# A nanobody against YoeB, edit by edit

The surface this nanobody covers is formed by two helices, a strand and the loop leading into that strand, with hydrophobic side chains lying among polar and charged ones. It belongs to the putative mRNA interferase YoeB from Capnocytophaga.

Target sequence: MDTSEIELFSVQISQEALEDLKIVNKSGTPAVKKKIERIIQELQIAPEKGVGAPELLKGKEGQVWSRTLNKKDRIVYEVIEDEKMVIISQFLGHYEDK

Starting nanobody: EVQLVESGGGLVQPGGSLRLSCAASRFTISQYWMYWVRQAPGKGLEWVSEIENIDGTTKYPDSVKGRFTISRDNAKNTLYLQMNSLRPEDTAVYYCAASLFIKPNPPSLGDFAYRGQGTLVTVSS

Here is the predicted structure of the unmutated complex.
């Protein structure tokens, strides 16, 4: 992929998402780990495109997206286009709406 | 533009020393497992050092233990590899890479969240 002329998104990880990563590191499958790494690569270039069926979540303030990791878990992130920044808020299925 | 940029490679005689640097932009290296990996001509990828996210524990394979030292400067968001007592078999392209997870040896470059373009180290008389 030729990204030499494209400004890349910074990808930041919230404290809550860092806690999720501890669980993934301990008990996640190799497939989920590879998918997460692939998604981080894609978020740098175009946050709305890629694996896991990127979906803009309705009813949220701002541009909040999700992608599936497996049947139970999703990655949730906010895209702040003006700052060229993505903030990942979640890696696991917290099926409670917070 | 890449978000990891290696520098410091070059030609060095056997027994010499070299310090590689890897400047990171647009992400925080202390949140990641940081790696130096190398690829000799015609060979597969080999990890040569690892520094643990957060607490900074380092690990090395026997082939470089005692000769190579990985370190990081979190304030500068920069990773380093100090290479001493260099040997001809250390000749390779050296890559800096970041992963959210511990990588098995040998890693695949495509499996890292970030990787640099590489810097060539040539150890020759």
């Amino acid at each position: 992929m030729d990204t030499s002329e494209i400004e890349l998104f910074s990808v930041q990880i919230s404290q809550e998402a860092l806690e999720d990563l501890k669980i993934v590191n301990k008990s996640g499958t190799p497939a989920v780990k590879k998918k997460i790494e692939r998604i981080i690569q894609e978020l740098q270039i175009a946050p709305e495109k890629g694996v896991g069926a990127p979906e803009l979540l309705k009813g949220k303030e701002g541009q909040v997206w999700s992608r599936t990791l497996n049947k139970k878990d999703r990655i949730v992130y906010e895209v702040i286009e003006d700052e060229k920044m993505v903030i990942i808020s979640q890696f696991l299925g917290h099926y409670e709406d917070k | 533009e890449v978000q990891l940029v290696e520098s410091g490679g070059g030609l060095v005689q056997p027994g010499g020393s070299l310090r590689l640097s890897c400047a990171a932009s647009r992400f925080t290296i202390s949140q990641y497992w940081m790696y130096w990996v190398r690829q000799a001509p015609g060979k597969g990828l080999e990890w040569v050092s690892e520094i643990e996210n957060i607490d900074g524990t380092t690990k090395y394979p026997d082939s470089v233990k005692g000769r190579f030292t990985i370190s990081r400067d979190n304030a500068k968001n920069t990773l380093y590899l100090q290479m001493n007592s260099l040997r001809p078999e250390d000749t390779a392209v050296y890559y800096c890479a970041a992963s959210l997870f511990i990588k098995p040896n040998p890693p695949s470059l495509g499996d890292f969240a970030y990787r640099g373009q590489g810097t060539l180290v040539t150890v020759s008389s």

Every structure and every change in binding here is a computed prediction, not a measurement. Numbering runs sequentially along each chain, not by an antibody scheme, and residues belong to the binder unless marked as the target's. Each mutant is made from, and compared with, the best design so far, called the template.

## CDR1 and CDR3 against the helices

Q31, in CDR1, rests against target L18, so what does Q31L do? Computed binding goes down sharply, and the template stays. The mutant has no reliable predicted pose, so its contacts offer no explanation, but a hydrophobic neighbor is evidently not reason enough for a leucine.

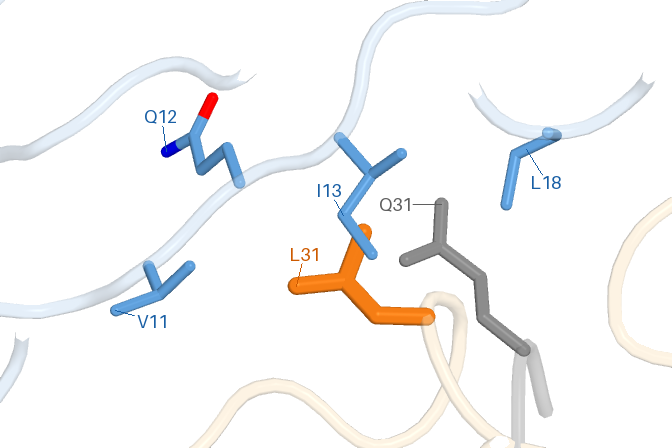
Q31L beside target V11, Q12, I13 and L18, with the old side chain gray, the new one orange and target residues blue. The close-ups each come from a single predicted structure, whose polar contacts are dashed; the discussion ignores those that don't recur across predictions.

What about I102D, at a CDR3 isoleucine that only grazes target N25? Predicted binding is improved, and this mutant becomes the template. D102 hydrogen-bonds to target N25 through both backbone and side chain, suggesting that a polar partner suits that amide better.

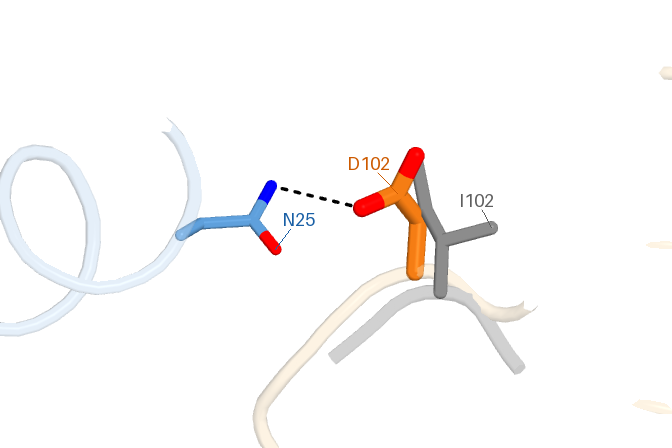
I102D beside target N25.

F112 meets target Q41 through a backbone hydrogen bond. Does its side chain matter, as in F112L? The calculation disfavors this mutant, so F112 stays. L112 makes no lasting target contact, the D102 side-chain bond to target N25 goes, and Y32 leaves target I13, although Y114 gains a bond to target Q44. The phenyl ring may help hold CDR3 in shape.

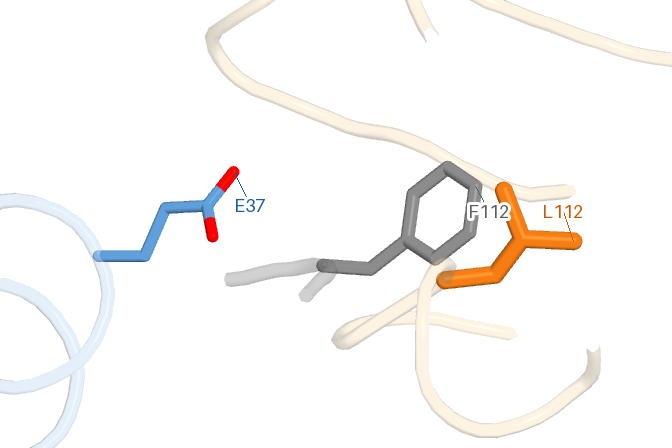
F112L with target E37.

## The end of CDR3

P104 has no consistent target contact, while Y114 lies against target I40 and Q44. How does P104L/Y114W fare? It is expected to be a stronger binder, and both edits enter the template. L104 still has no settled partner, but W114 spreads over target E37, I40 and Q41 and hydrogen-bonds to target Q44. E1 reaches target L8, while some contacts lapse, including the D102 side-chain bond. The broader ring is a plausible cause, though this mutant cannot separate the edits.

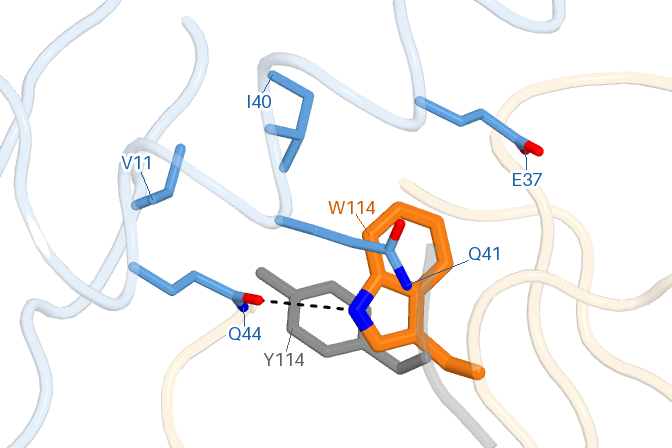
Y114W with target V11, E37, I40, Q41 and Q44.

With W114 covering that stretch of helix, what happens under W114Y, leaving L104 in place? Predicted binding is greatly reduced, and the template keeps tryptophan. Tyrosine touches only target Q44, and Q3 loses its hydrogen bond to that residue. This mutant isolates position 114, where the indole probably matters because it offers a broad face together with a hydrogen-bond donor.

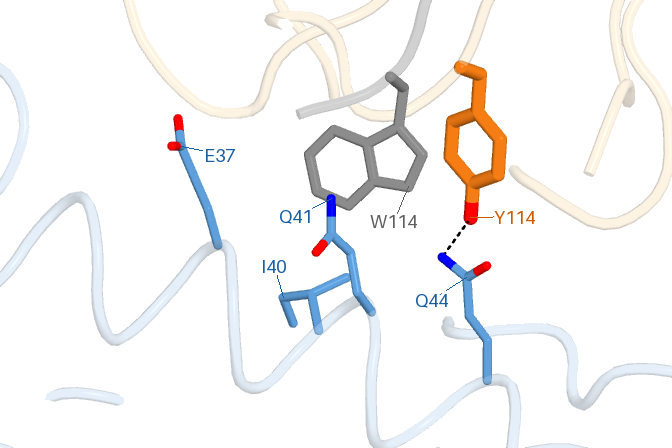
W114Y with target E37, I40, Q41 and Q44.

## Across the two helices

In the template, Q31 hydrogen-bonds to the backbone of target I13 and touches target I13 and L18. F101 sits among target L21, V24, N25, K33, I36 and E37. What follows from Q31D/F101I? The mutant is strongly disfavored by the calculation and is set aside. The nanobody adopts a different pose, with D31 touching only target L18 and I101 only target L21, K33 and I36. Either the lost bond or the reduced packing could be responsible.

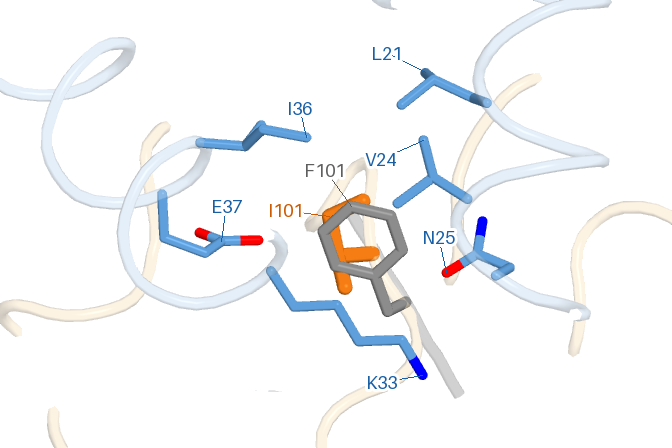
F101I among target L21, V24, N25, K33, I36 and E37.

D102 now holds target N25 through its backbone alone. Does D102Y make a difference? Computed binding goes down, and aspartate stays. The backbone bond survives and R26 gains one to target Q44, but D111 loses a salt bridge to target K34. The local contacts do not explain the result. Since aspartate outranks both isoleucine and tyrosine, small size or negative charge may suit this spot.

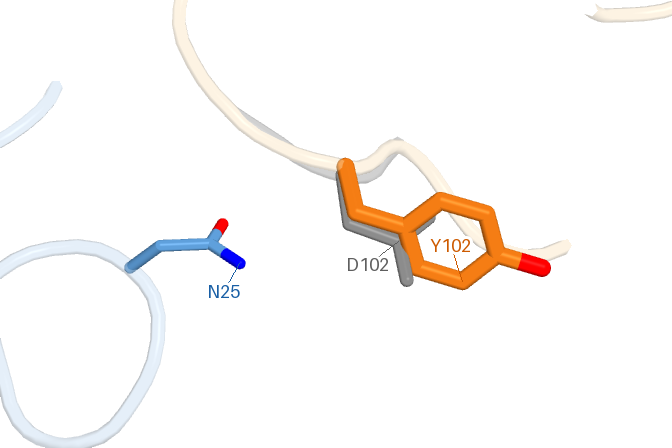
D102Y beside target N25.

S99 hydrogen-bonds to target E37. How does the interface respond to S99F? This is expected to be a much weaker binder and is not kept. F99 merely leans on target E37, L100 loses its hold on that glutamate, and R26 loses its backbone pairing with target V11. The ring cannot replace the hydroxyl's bond, and its bulk probably displaces its neighbors.

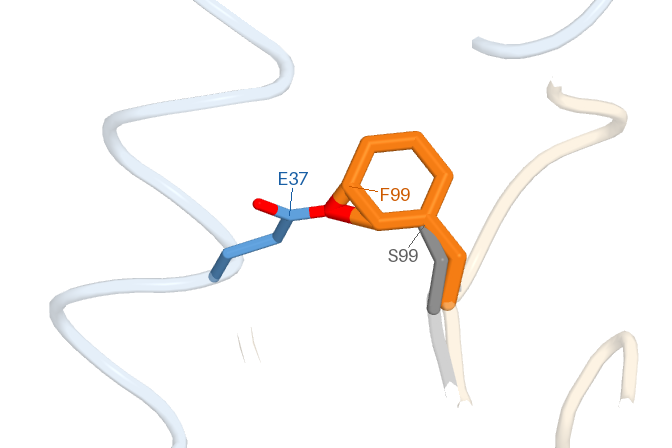
S99F beside target E37.

What of Q31K/D111E, where Q31 contacts target I13 and L18 and D111 pairs with target K34? Predicted binding is much reduced, and neither edit is carried forward. K31 keeps the bond to the backbone of target I13 and the contact with target L18, but no longer nestles against target I13. E111 loses the salt bridge and just brushes target E37. Keeping a charge need not preserve an ion pair, though neither edit can be blamed alone.

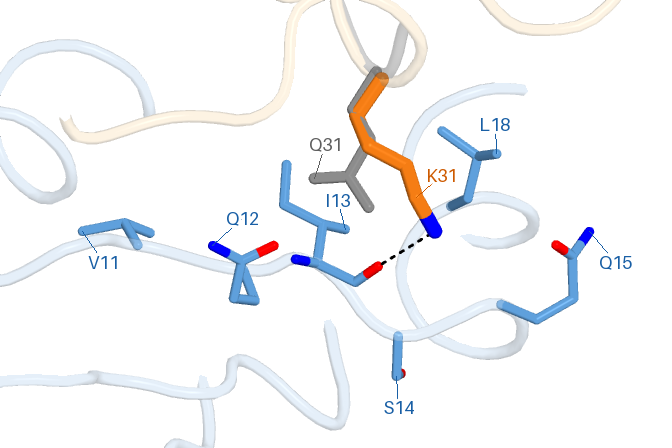
Q31K with target V11 through Q15 and L18.

L100 rests on target E37 and bonds to it through the backbone. What does L100Y bring? Computed binding goes down steeply, leaving the template as it is. No trustworthy pose emerges, so the idea that tyrosine is too bulky here remains a guess.

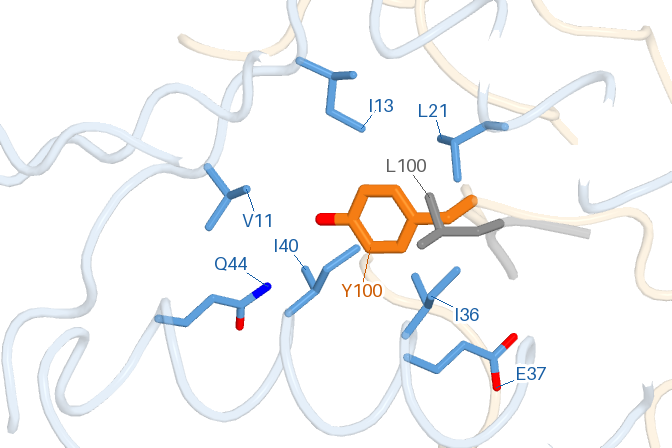
L100Y with nearby target residues, including I13, L21, E37 and I40.

F101 spans both helices, and W114 contacts target E37, I40, Q41 and Q44. How do the edits F101I/W114Y behave together? The calculation strongly disfavors the pair, and it is dropped. The pose shifts: I101 keeps only target K33, I36 and E37, while Y114 touches target Q44 and bonds to the backbone of target V11. New contacts from V2, R26 and Y32 apparently cannot make up for the reduced coverage of the helices.

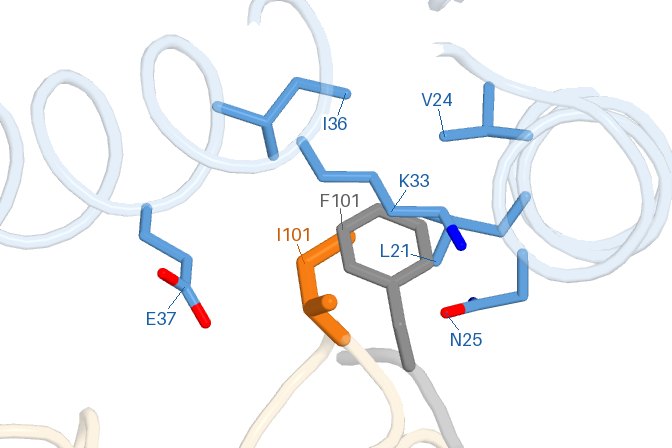
F101I with target L21, V24, N25, K33, I36 and E37.

## CDR1 along the strand

R26 forms a salt bridge with target E7, touches target L8 and pairs backbone to backbone with target V11. Where does R26T lead? Predicted binding is reduced, so arginine stays. Threonine keeps the latter contacts and adds a hydrogen bond to target Q44, but the salt bridge is gone. The missing charge is a likely cause, although E1 also leaves target L8 and D111 leaves target K34.

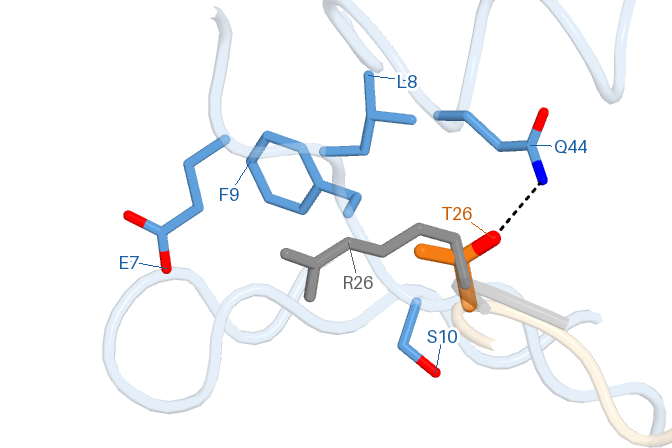
R26T with target E7, L8, F9, S10 and Q44.

Y32 only skims target I13 and I40. Does removing its hydroxyl with Y32F register? Computed binding goes up, and this mutant becomes the template. F32 itself hardly meets target I13, so its own contacts do not explain the gain. Elsewhere, E1 bonds to the backbone of target L8 and R26 gains contacts with target S10 and Q44, while D111 loses its salt bridge. The effect may be indirect, through the way CDR1 settles.

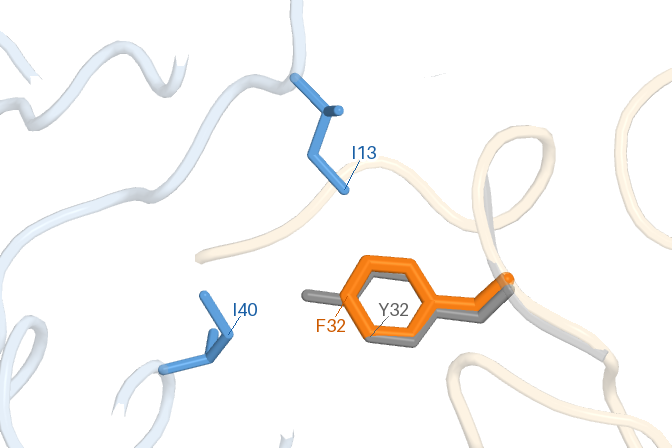
Y32F with target I13 and I40.

## The start of CDR3 and the strand edge

F101 lies among target L21, V24 and I36, but also touches target N25, E37 and the positively charged K33. What does F101D do there? The mutant is expected to be a far weaker binder and is discarded. D101 forms a salt bridge with target K33 but gives up the ring's other contacts. D102 also loses target N25, and K103 loses a salt bridge to target E37. An ion pair seems a poor exchange for filling a largely hydrophobic site.

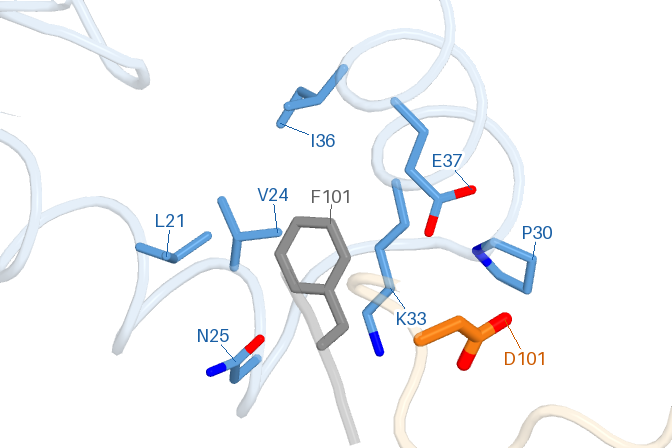
F101D among target L21, V24, N25, P30, K33, I36 and E37.

R26 now engages target E7, L8, S10, V11 and Q44, and S99 still bonds to target E37. What comes of R26H/S99N? Predicted binding is greatly reduced, and the template stands. H26 keeps the hydrogen bonds but loses target E7 and S10. N99 touches target E37 without bonding to it, and the K103 salt bridge disappears. Poorer pairing with either glutamate could account for the drop.

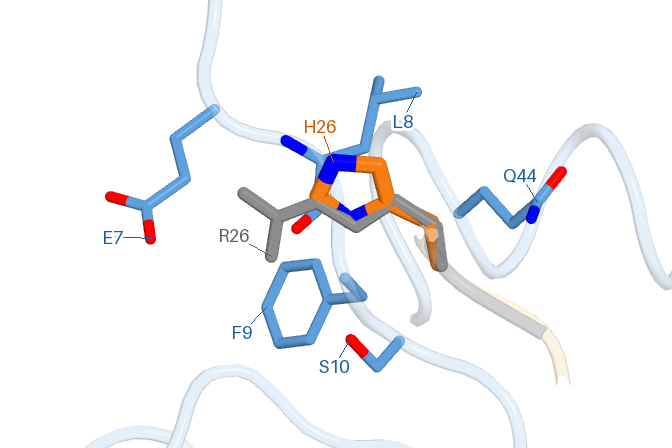
R26H with target E7, L8, F9, S10 and Q44.

Given that L100 touches target E37 and bonds to it through the backbone, how does L100M compare? Computed binding goes down, and leucine stays. M100 retains those contacts and also reaches target L21, so the contacts do not explain the loss. Perhaps the more flexible methionine costs more to hold in place.

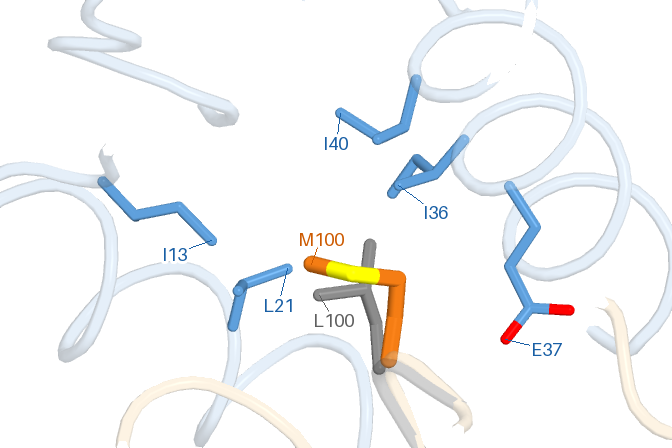
L100M with target I13, L21, I36, E37 and I40.

## The whole interface

The best design carries Y32F/I102D/P104L/Y114W. Its predicted binding is greatly improved over the start, and its interface is modelled with confidence.

Final nanobody: EVQLVESGGGLVQPGGSLRLSCAASRFTISQFWMYWVRQAPGKGLEWVSEIENIDGTTKYPDSVKGRFTISRDNAKNTLYLQMNSLRPEDTAVYYCAASLFDKLNPPSLGDFAWRGQGTLVTVSS

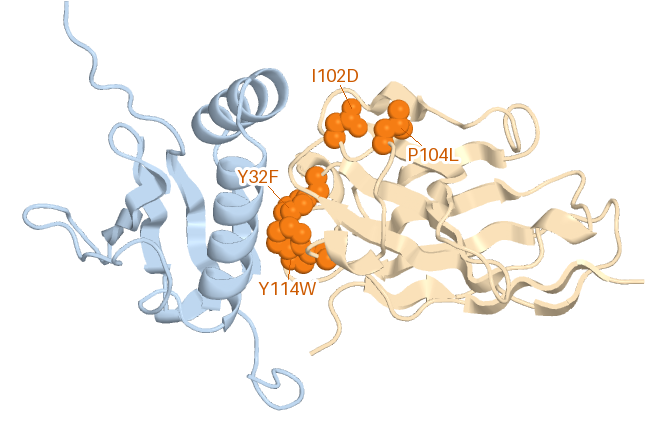
The final complex, with the target pale blue, the binder pale orange and the side chains that differ from the start as orange spheres.

What, then, does this target want? The predictions favor large aromatic side chains at two places: phenylalanine at 101, between the helices, and tryptophan at 114, over target E37, I40 and Q41. Around target E37 they favor a small hydrogen-bonding serine at 99 and leucine at 100, with K103 supplying a salt bridge. Aspartate at 102 suits target N25, arginine at 26 complements target E7, and glutamine at 31 bonds to the backbone of target I13. Phenylalanine is preferred at 32 and 112, possibly for loop shape, while L104 has no demonstrated benefit of its own.

The predictions argue against shrinking the rings at 101 and 114, placing an acid at 101, putting aromatic rings at 99, 100 or 102, and giving up Q31 or the positive charge at 26.